Designing a minibinder against a putative acyl-CoA thioester hydrolase

The site on this putative acyl-CoA thioester hydrolase mixes oily side chains with charged ones, mostly on helices and strands. A binder must shield the nonpolar surface from water while leaving each charge either solvated or paired.

Target sequence: MQKKKKFSRESLVTMTELVLPNDTNTLNNLMGGRLMHWMDIVSAIAAQKHSNRIVVTASADSISFGNPIQLGNVVTLRAHVTRAFNSSMEVHIMVSAEDIPSGKKVDTNRAFFTFVAVDQSGRPIDVPEVVPETEEEKELYASALRRRQLRLVLAKRMKPEEATELRSIFYPDEALATAEADTKAKK

Starting binder sequence: DEEVEFVLDMVYEALKRGNPSRRPIYFMIDALFYIRNNMDDLDEGEERRIRSLLRKAERKLRQ

A model of the two together, with the target as the first chain:
Amino acid sequence: MQKKKKFSRESLVTMTELVLPNDTNTLNNLMGGRLMHWMDIVSAIAAQKHSNRIVVTASADSISFGNPIQLGNVVTLRAHVTRAFNSSMEVHIMVSAEDIPSGKKVDTNRAFFTFVAVDQSGRPIDVPEVVPETEEEKELYASALRRRQLRLVLAKRMKPEEATELRSIFYPDEALATAEADTKAKK
Amino acid sequence: DEEVEFVLDMVYEALKRGNPSRRPIYFMIDALFYIRNNMDDLDEGEERRIRSLLRKAERKLRQ
Repeated sequence: MQKKKKFSRESLVTMTELVLPNDTNTLNNLMGGRLMHWMDIVSAIAAQKHSNRIVVTASADSISFGNPIQLGNVVTLRAHVTRAFNSSMEVHIMVSAEDIPSGKKVDTNRAFFTFVAVDQSGRPIDVPEVVPETEEEKELYASALRRRQLRLVLAKRMKPEEATELRSIFYPDEALATAEADTKAKK
Repeated sequence: DEEVEFVLDMVYEALKRGNPSRRPIYFMIDALFYIRNNMDDLDEGEERRIRSLLRKAERKLRQ
């Protein structure tokens, strides 16, 4: 009850960048490493706003939608914390690129970064819980646990049968809930 | 790897079952990319299976 809570929207960070020649490869496309750096920055700021602590990146995963980002595009990165797990936080980032002369704007990337809040000695420290408000925020909140369980199963730190939220997206929740209740009730 | 096969089997069965809503399909795509990007010791069969499942998931989104 006394744990701090923050709305997901309180961590929203928007970052805008102009793609300059030094940001591009020989085809005049934004280098992937530069984009990853921008995503790390904007998402670290979101995690810092949520935790009010120094954060370290624990993992990153990004999906490209196949729309290259070109020299002269204006890139907008929007990030917010989807869910917290004691000392760790997942951040969702959406990236879009705009070609201002034509008015074209497209989504280019989506990413999920995980951060751990640390004290001055580098030890993990607890962060506030996230409160989702919109339906999109609630879905990101629920799926964040599924993504965490996936990571734990693949790292062999959680057994597949224990990953109830990961399994729920693939199996009827009603059947699983009924089977578990019936097992506990019967002797 | 047993854990990789477990996740791939779940994705396969879910996509085979018909027309899942778009939210589970997006999660399946995220999961497949996570495996490909973060599991160092995938064999050729696992990589082909991931590619096949990604194509199937993307087709379902276009329907």

All structures here are computed, so every binding effect is a prediction, not a measurement. Each candidate is built on the baseline, the best design so far, and every mutation is in the 63-residue binder.

1. Problem: Classify the candidate with Arg17 to Met, Phe27 to Tyr and Met28 to Gln as affinity-enhancing, affinity-reducing or neutral. Solution: Strongly affinity-reducing, by prediction. In the baseline, Phe27 on helix 2 lies against target Arg146, Arg147, Leu166, Ile169 and Phe170. Binder Met28 also meets that phenylalanine, which Arg17 only grazes. The candidate has no reliable bound model. Adding polar groups to an oily patch may be costly, but no single mutation can be blamed.

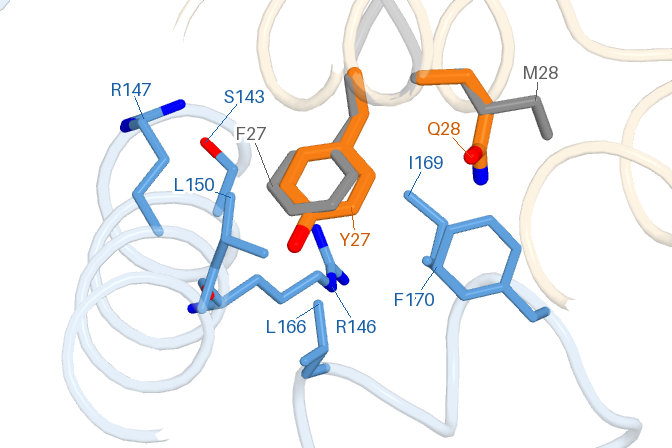
Phe27 to Tyr and Met28 to Gln, overlaid on the baseline pose near target Arg146, Ile169 and Phe170, with old side chains gray, new ones orange and target residues blue. Only one of the repeated predictions is pictured each time, with dashes for its possible hydrogen bonds; the text goes by what most predictions agree on, which may be fewer bonds.

2. Problem: If the baseline acquires Arg23 to Tyr, which way does binding move? Solution: Probably nowhere; the prediction stays about flat. Both side chains rest against target Glu139, suggesting that this contact does not depend on a positive charge. The baseline keeps Arg23.

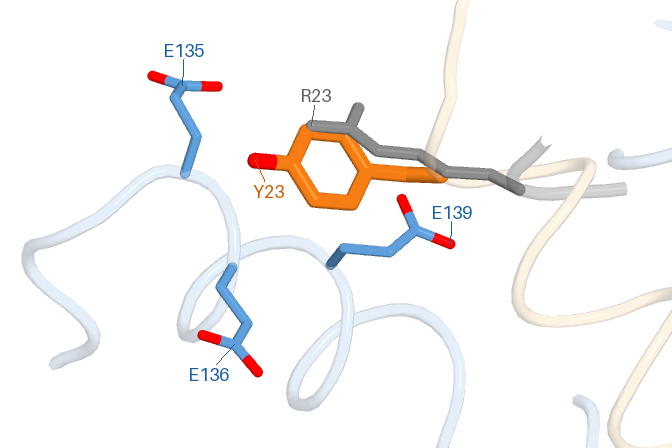
Arg23 to Tyr beside target Glu135, Glu136 and Glu139.

3. Problem: Is binding impaired by Tyr34 to Asn? Solution: Yes, predicted binding is impaired. The tyrosine, on helix 2, spans target Asp61, Leu150, Arg151 and Leu154, whereas the candidate cannot be placed with confidence. A short amide probably cannot cover the surface that the ring does, and Tyr34 stays.

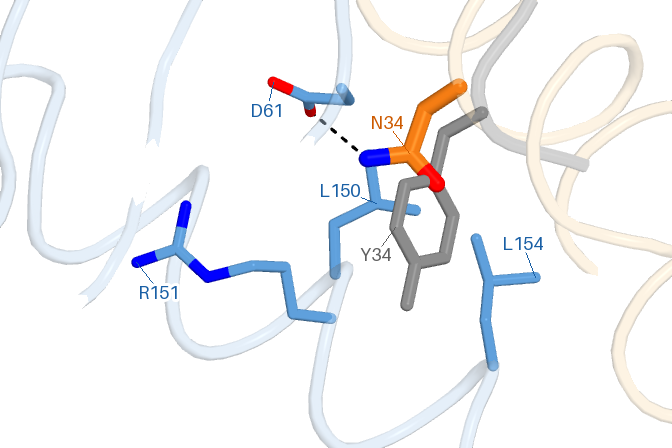
Tyr34 to Asn among target Asp61, Leu150, Arg151 and Leu154.

4. Problem: Do Phe6 to Ile, Phe27 to Met and Ala31 to Gly together count as enhancing, reducing or neutral? Solution: Reducing, with a large predicted loss of affinity. In the baseline, Phe6 touches target Pro160, Phe27 sits between target helices, and Ala31 brushes target Leu150. No convincing complex emerges afterward. Losing aromatic surface could matter, as could glycine loosening helix 2, but these effects are not separated.

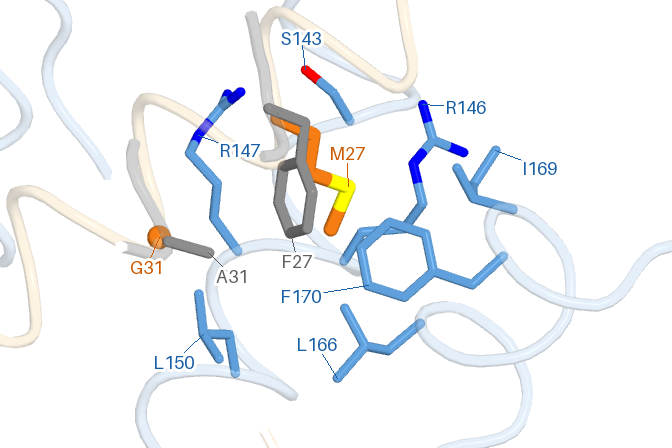
Phe27 to Met and Ala31 to Gly near target Arg147, Leu150, Leu166 and Phe170.

5. Problem: Suppose the baseline takes on Pro24 to Ala. Where does binding go? Solution: Upward, the model predicts. Either residue touches target Ile169, so the contacts do not explain the gain. Alanine restores a backbone NH and may let the early part of helix 2 settle more comfortably. Ala24 joins the baseline.

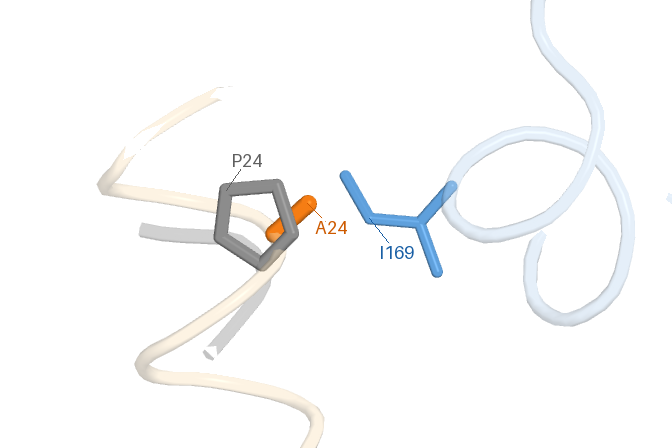
Pro24 to Ala next to target Ile169.

6. Problem: Does Val4 to Ala impair binding? Solution: Yes, modeled binding is weaker. This helix 1 position only skims target Leu154 before and after, leaving the loss unexplained by contacts. Valine might support the binder's own packing, and it is retained.

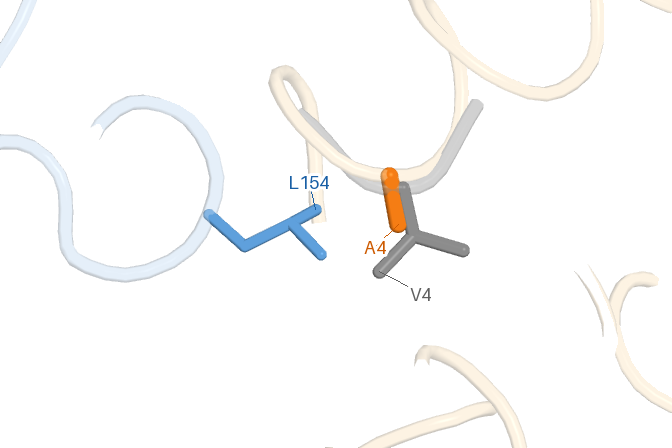
Val4 to Ala near target Leu154.

7. Problem: Classify Glu3 to Tyr as affinity-enhancing, affinity-reducing or neutral. Solution: Affinity-reducing, as computed. Glu3, early in helix 1, lies along target Val153, Leu154 and Lys156, forming a salt bridge with the lysine. Tyrosine reaches target Pro160 but gives up Leu154 and the salt bridge. The charge pair seems worth more than the added ring, and Glu3 remains.

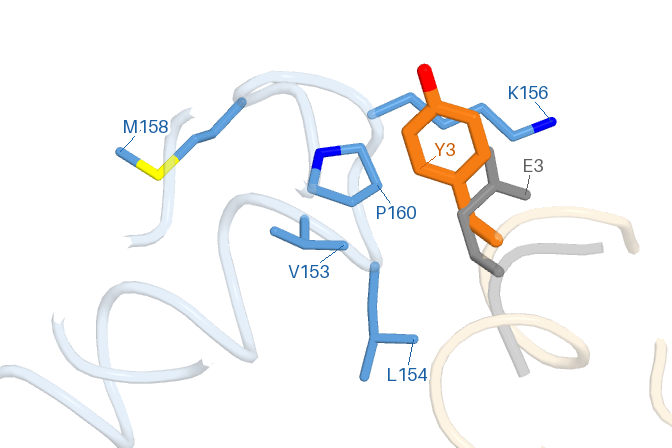
Glu3 to Tyr with target Val153, Leu154, Lys156 and Pro160.

8. Problem: If Glu3 to Val, Phe6 to Asn and Tyr34 to Gln arrive together, which way does binding move? Solution: Sharply downward, in the prediction. The mutations remove the acid paired with target Lys156, the ring against target Pro160, and the ring across target Asp61, Arg151 and Leu154. No dependable binding arrangement is found. Candidates 3 and 7 suggest that positions 34 and 3 are sensitive, though each mutation's share here is unknown.

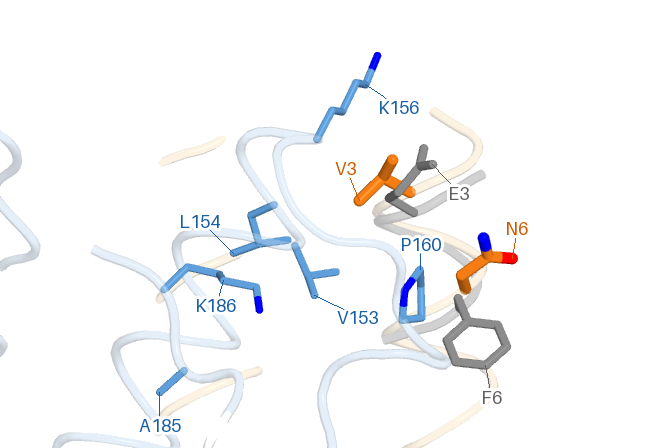
Glu3 to Val and Phe6 to Asn near target Val153, Leu154, Lys156 and Pro160.

9. Problem: Is binding impaired by Asn37 to Val? Solution: Yes, it is expected to weaken. Asn37 on helix 2 hydrogen-bonds to the backbone of Ser62 in a target strand. Valine has no polar group for that bond and scarcely reaches the serine, which plausibly explains the loss. The baseline keeps Asn37.

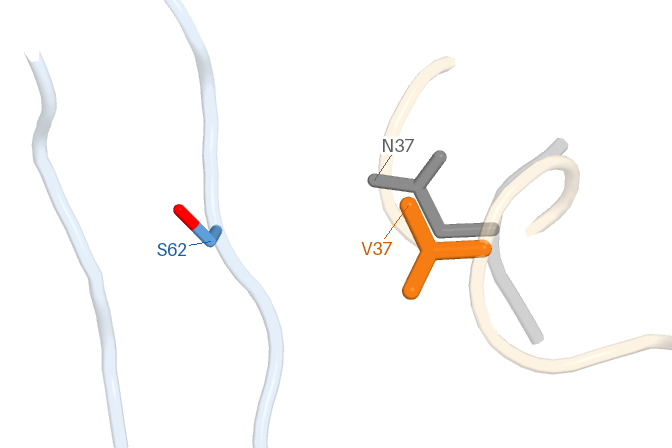
Asn37 to Val beside target Ser62.

10. Problem: Is Phe27 to Gln best described as enhancing, reducing or neutral? Solution: Reducing, with far lower predicted affinity. The baseline ring nestles among target Leu166, Ile169, Phe170, Arg146 and Arg147, while glutamine leaves the binder's placement uncertain. This mutation isolates position 27 and suggests that its nonpolar ring is an anchor. Even arginines can accommodate such a ring, through their hydrocarbon stems and flat charged ends.

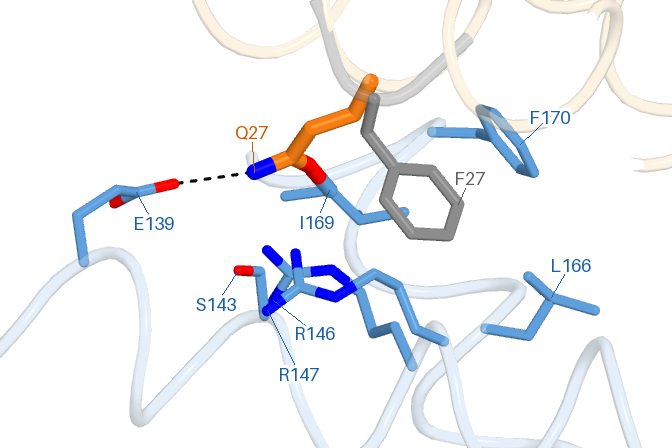
Phe27 to Gln among target Arg146, Arg147, Leu166, Ile169 and Phe170.

11. Problem: Should the baseline acquire Phe6 to Trp, which direction does binding take? Solution: Upward, according to the model. From helix 1, phenylalanine reaches only target Pro160, whereas tryptophan adds target Val153, Leu166 and Arg167. Binder Phe27 loses touch with target Phe170, but the broader indole ring apparently more than compensates. Trp6 is carried forward alongside Ala24.

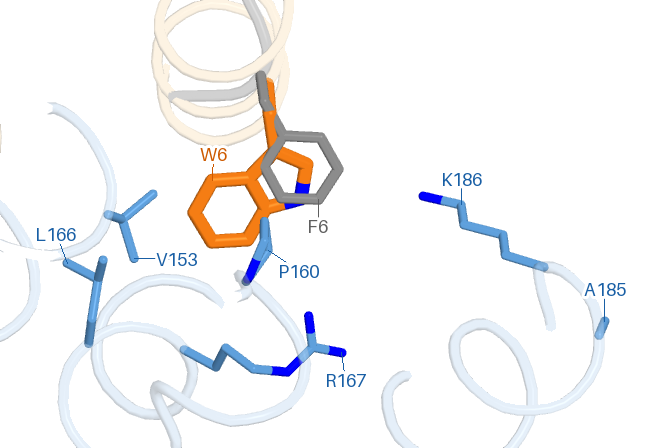
Phe6 to Trp with target Val153, Pro160, Leu166 and Arg167.

12. Problem: Is binding impaired by combining Asp1 to Glu, Met10 to Phe and Ala24 to Phe? Solution: Yes, the predicted impairment is severe. In the baseline, Asp1 pairs with target Lys156, Met10 meets target Phe170 and Tyr171, and Ala24 touches target Ile169. The candidate yields no trustworthy complex. Two new rigid rings may crowd the interface, although the longer acid cannot be ruled out.

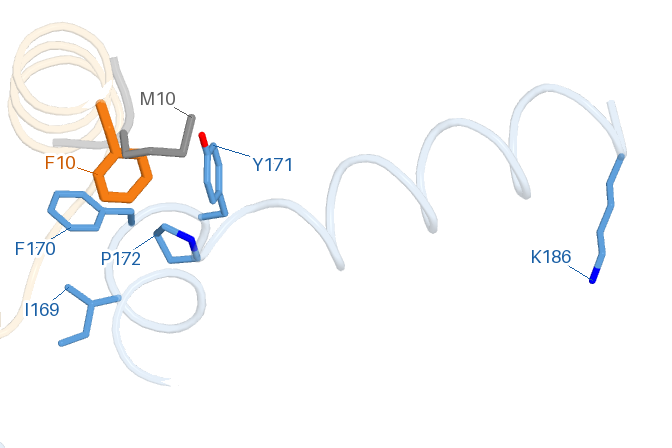
Met10 to Phe near target Ile169, Phe170 and Tyr171.

13. Problem: Classify Met10 to Arg as affinity-enhancing, affinity-reducing or neutral. Solution: Roughly neutral, by prediction. Arginine keeps methionine's contacts with target Phe170 and Tyr171 and hydrogen-bonds to the latter. Elsewhere, binder Trp6 trades target Val153 and Arg167 for Phe170, binder Ala31 settles against target Leu150, and binder Tyr34 gains a backbone hydrogen bond to target Asp61. Gains and losses may cancel, and Met10 stays.

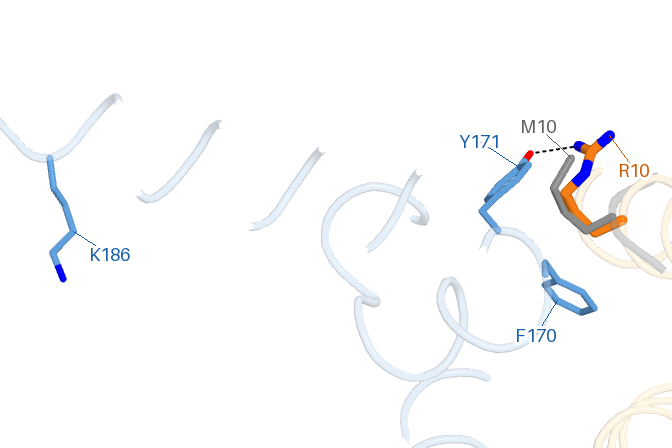
Met10 to Arg beside target Phe170, Tyr171 and Lys186.

14. Problem: With Phe33 to Tyr added to the baseline, where does binding move? Solution: Probably nowhere; computed binding is about level. Both rings lean from helix 2 onto target Ile63, and the added hydroxyl appears to find no partner. Phe33 is retained.

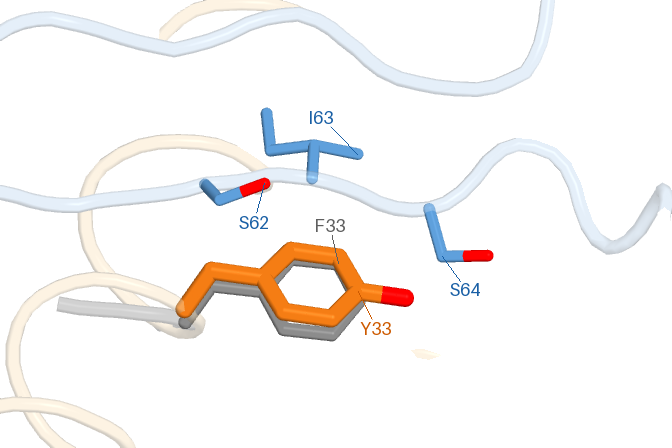
Phe33 to Tyr along target Ser62, Ile63 and Ser64.

15. Problem: Do Glu2 to Lys, Tyr26 to Gln and Met28 to Phe together impair binding? Solution: Not at all; predicted binding is enhanced. Position 2 has no lasting target contact in either form. Gln26 meets target Arg110, where tyrosine has no steady partner, and Phe28 adds target Ile169 to methionine's contact with Phe170. Binder Trp6 also gains target Phe170. Fuller coverage of the oily patch may help, but the credit belongs to the set, and all three enter the baseline.

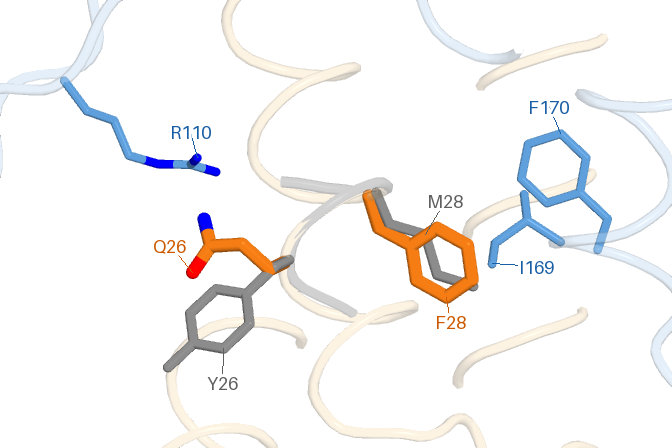
Met28 to Phe and Tyr26 to Gln with target Arg110, Ile169 and Phe170.

16. Problem: Does Phe28 to Glu count as enhancing, reducing or neutral? Solution: Reducing, in terms of predicted affinity. Glutamate still touches target Phe170 but lets go of Ile169. Binder Glu3 gains packing against target Lys156, and binder Arg17 gains a hydrogen bond to the backbone of target Phe170, yet these do not make up the difference. A carboxylate is probably a poor match for this nonpolar patch, and Phe28 stays.

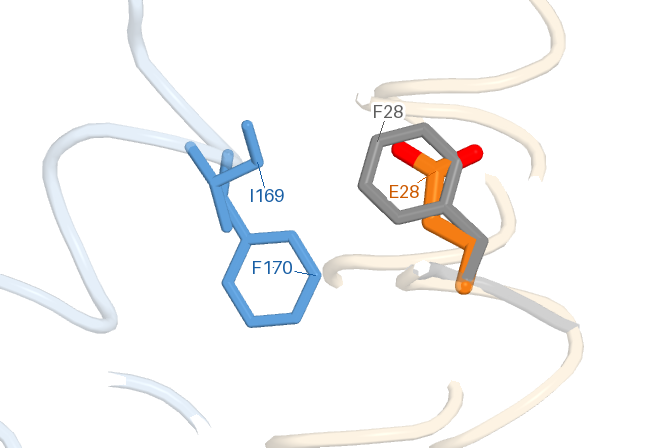
Phe28 to Glu against target Ile169 and Phe170.

The best design overall is candidate 15, which is predicted to bind far better than the starting binder and has a confidently modeled interface. It carries Glu2 to Lys, Phe6 to Trp, Pro24 to Ala, Tyr26 to Gln and Met28 to Phe.

Final binder sequence: DKEVEWVLDMVYEALKRGNPSRRAIQFFIDALFYIRNNMDDLDEGEERRIRSLLRKAERKLRQ

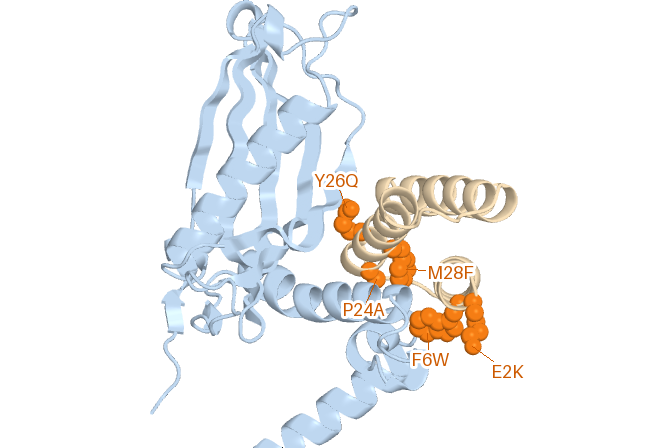
The whole final complex, with the target pale blue, the binder pale orange and side chains that differ from the start as orange spheres.

For this target, the predictions favor a binder with aromatic side chains over the nonpolar surface. These are Phe27 between the target helices, Trp6 around target Pro160 and Leu166, and Tyr34 across target Asp61, Arg151 and Leu154. A nonpolar residue at position 28, phenylalanine in the best design, covers target Ile169 and Phe170.

Around that core, they favor matched polar groups: an acid at binder position 3 for target Lys156, and a hydrogen-bonding side chain at 37 for the backbone of target Ser62. Binder Asp1 and Asp30 also form salt bridges, with target Lys156 and Arg110 respectively, though neither is tested alone. In the binder, alanine is preferred to proline at 24 and valine to alanine at 4, while Arg10, Tyr23 and Tyr33 are tolerated without clear gain.

The predictions argue against replacing the rings at 27, 28 or 34 with smaller polar side chains, and against removing the polar partnerships at 3 and 37. Added bulk at 10 and 24 also calls for caution, though that evidence comes only from combined mutations.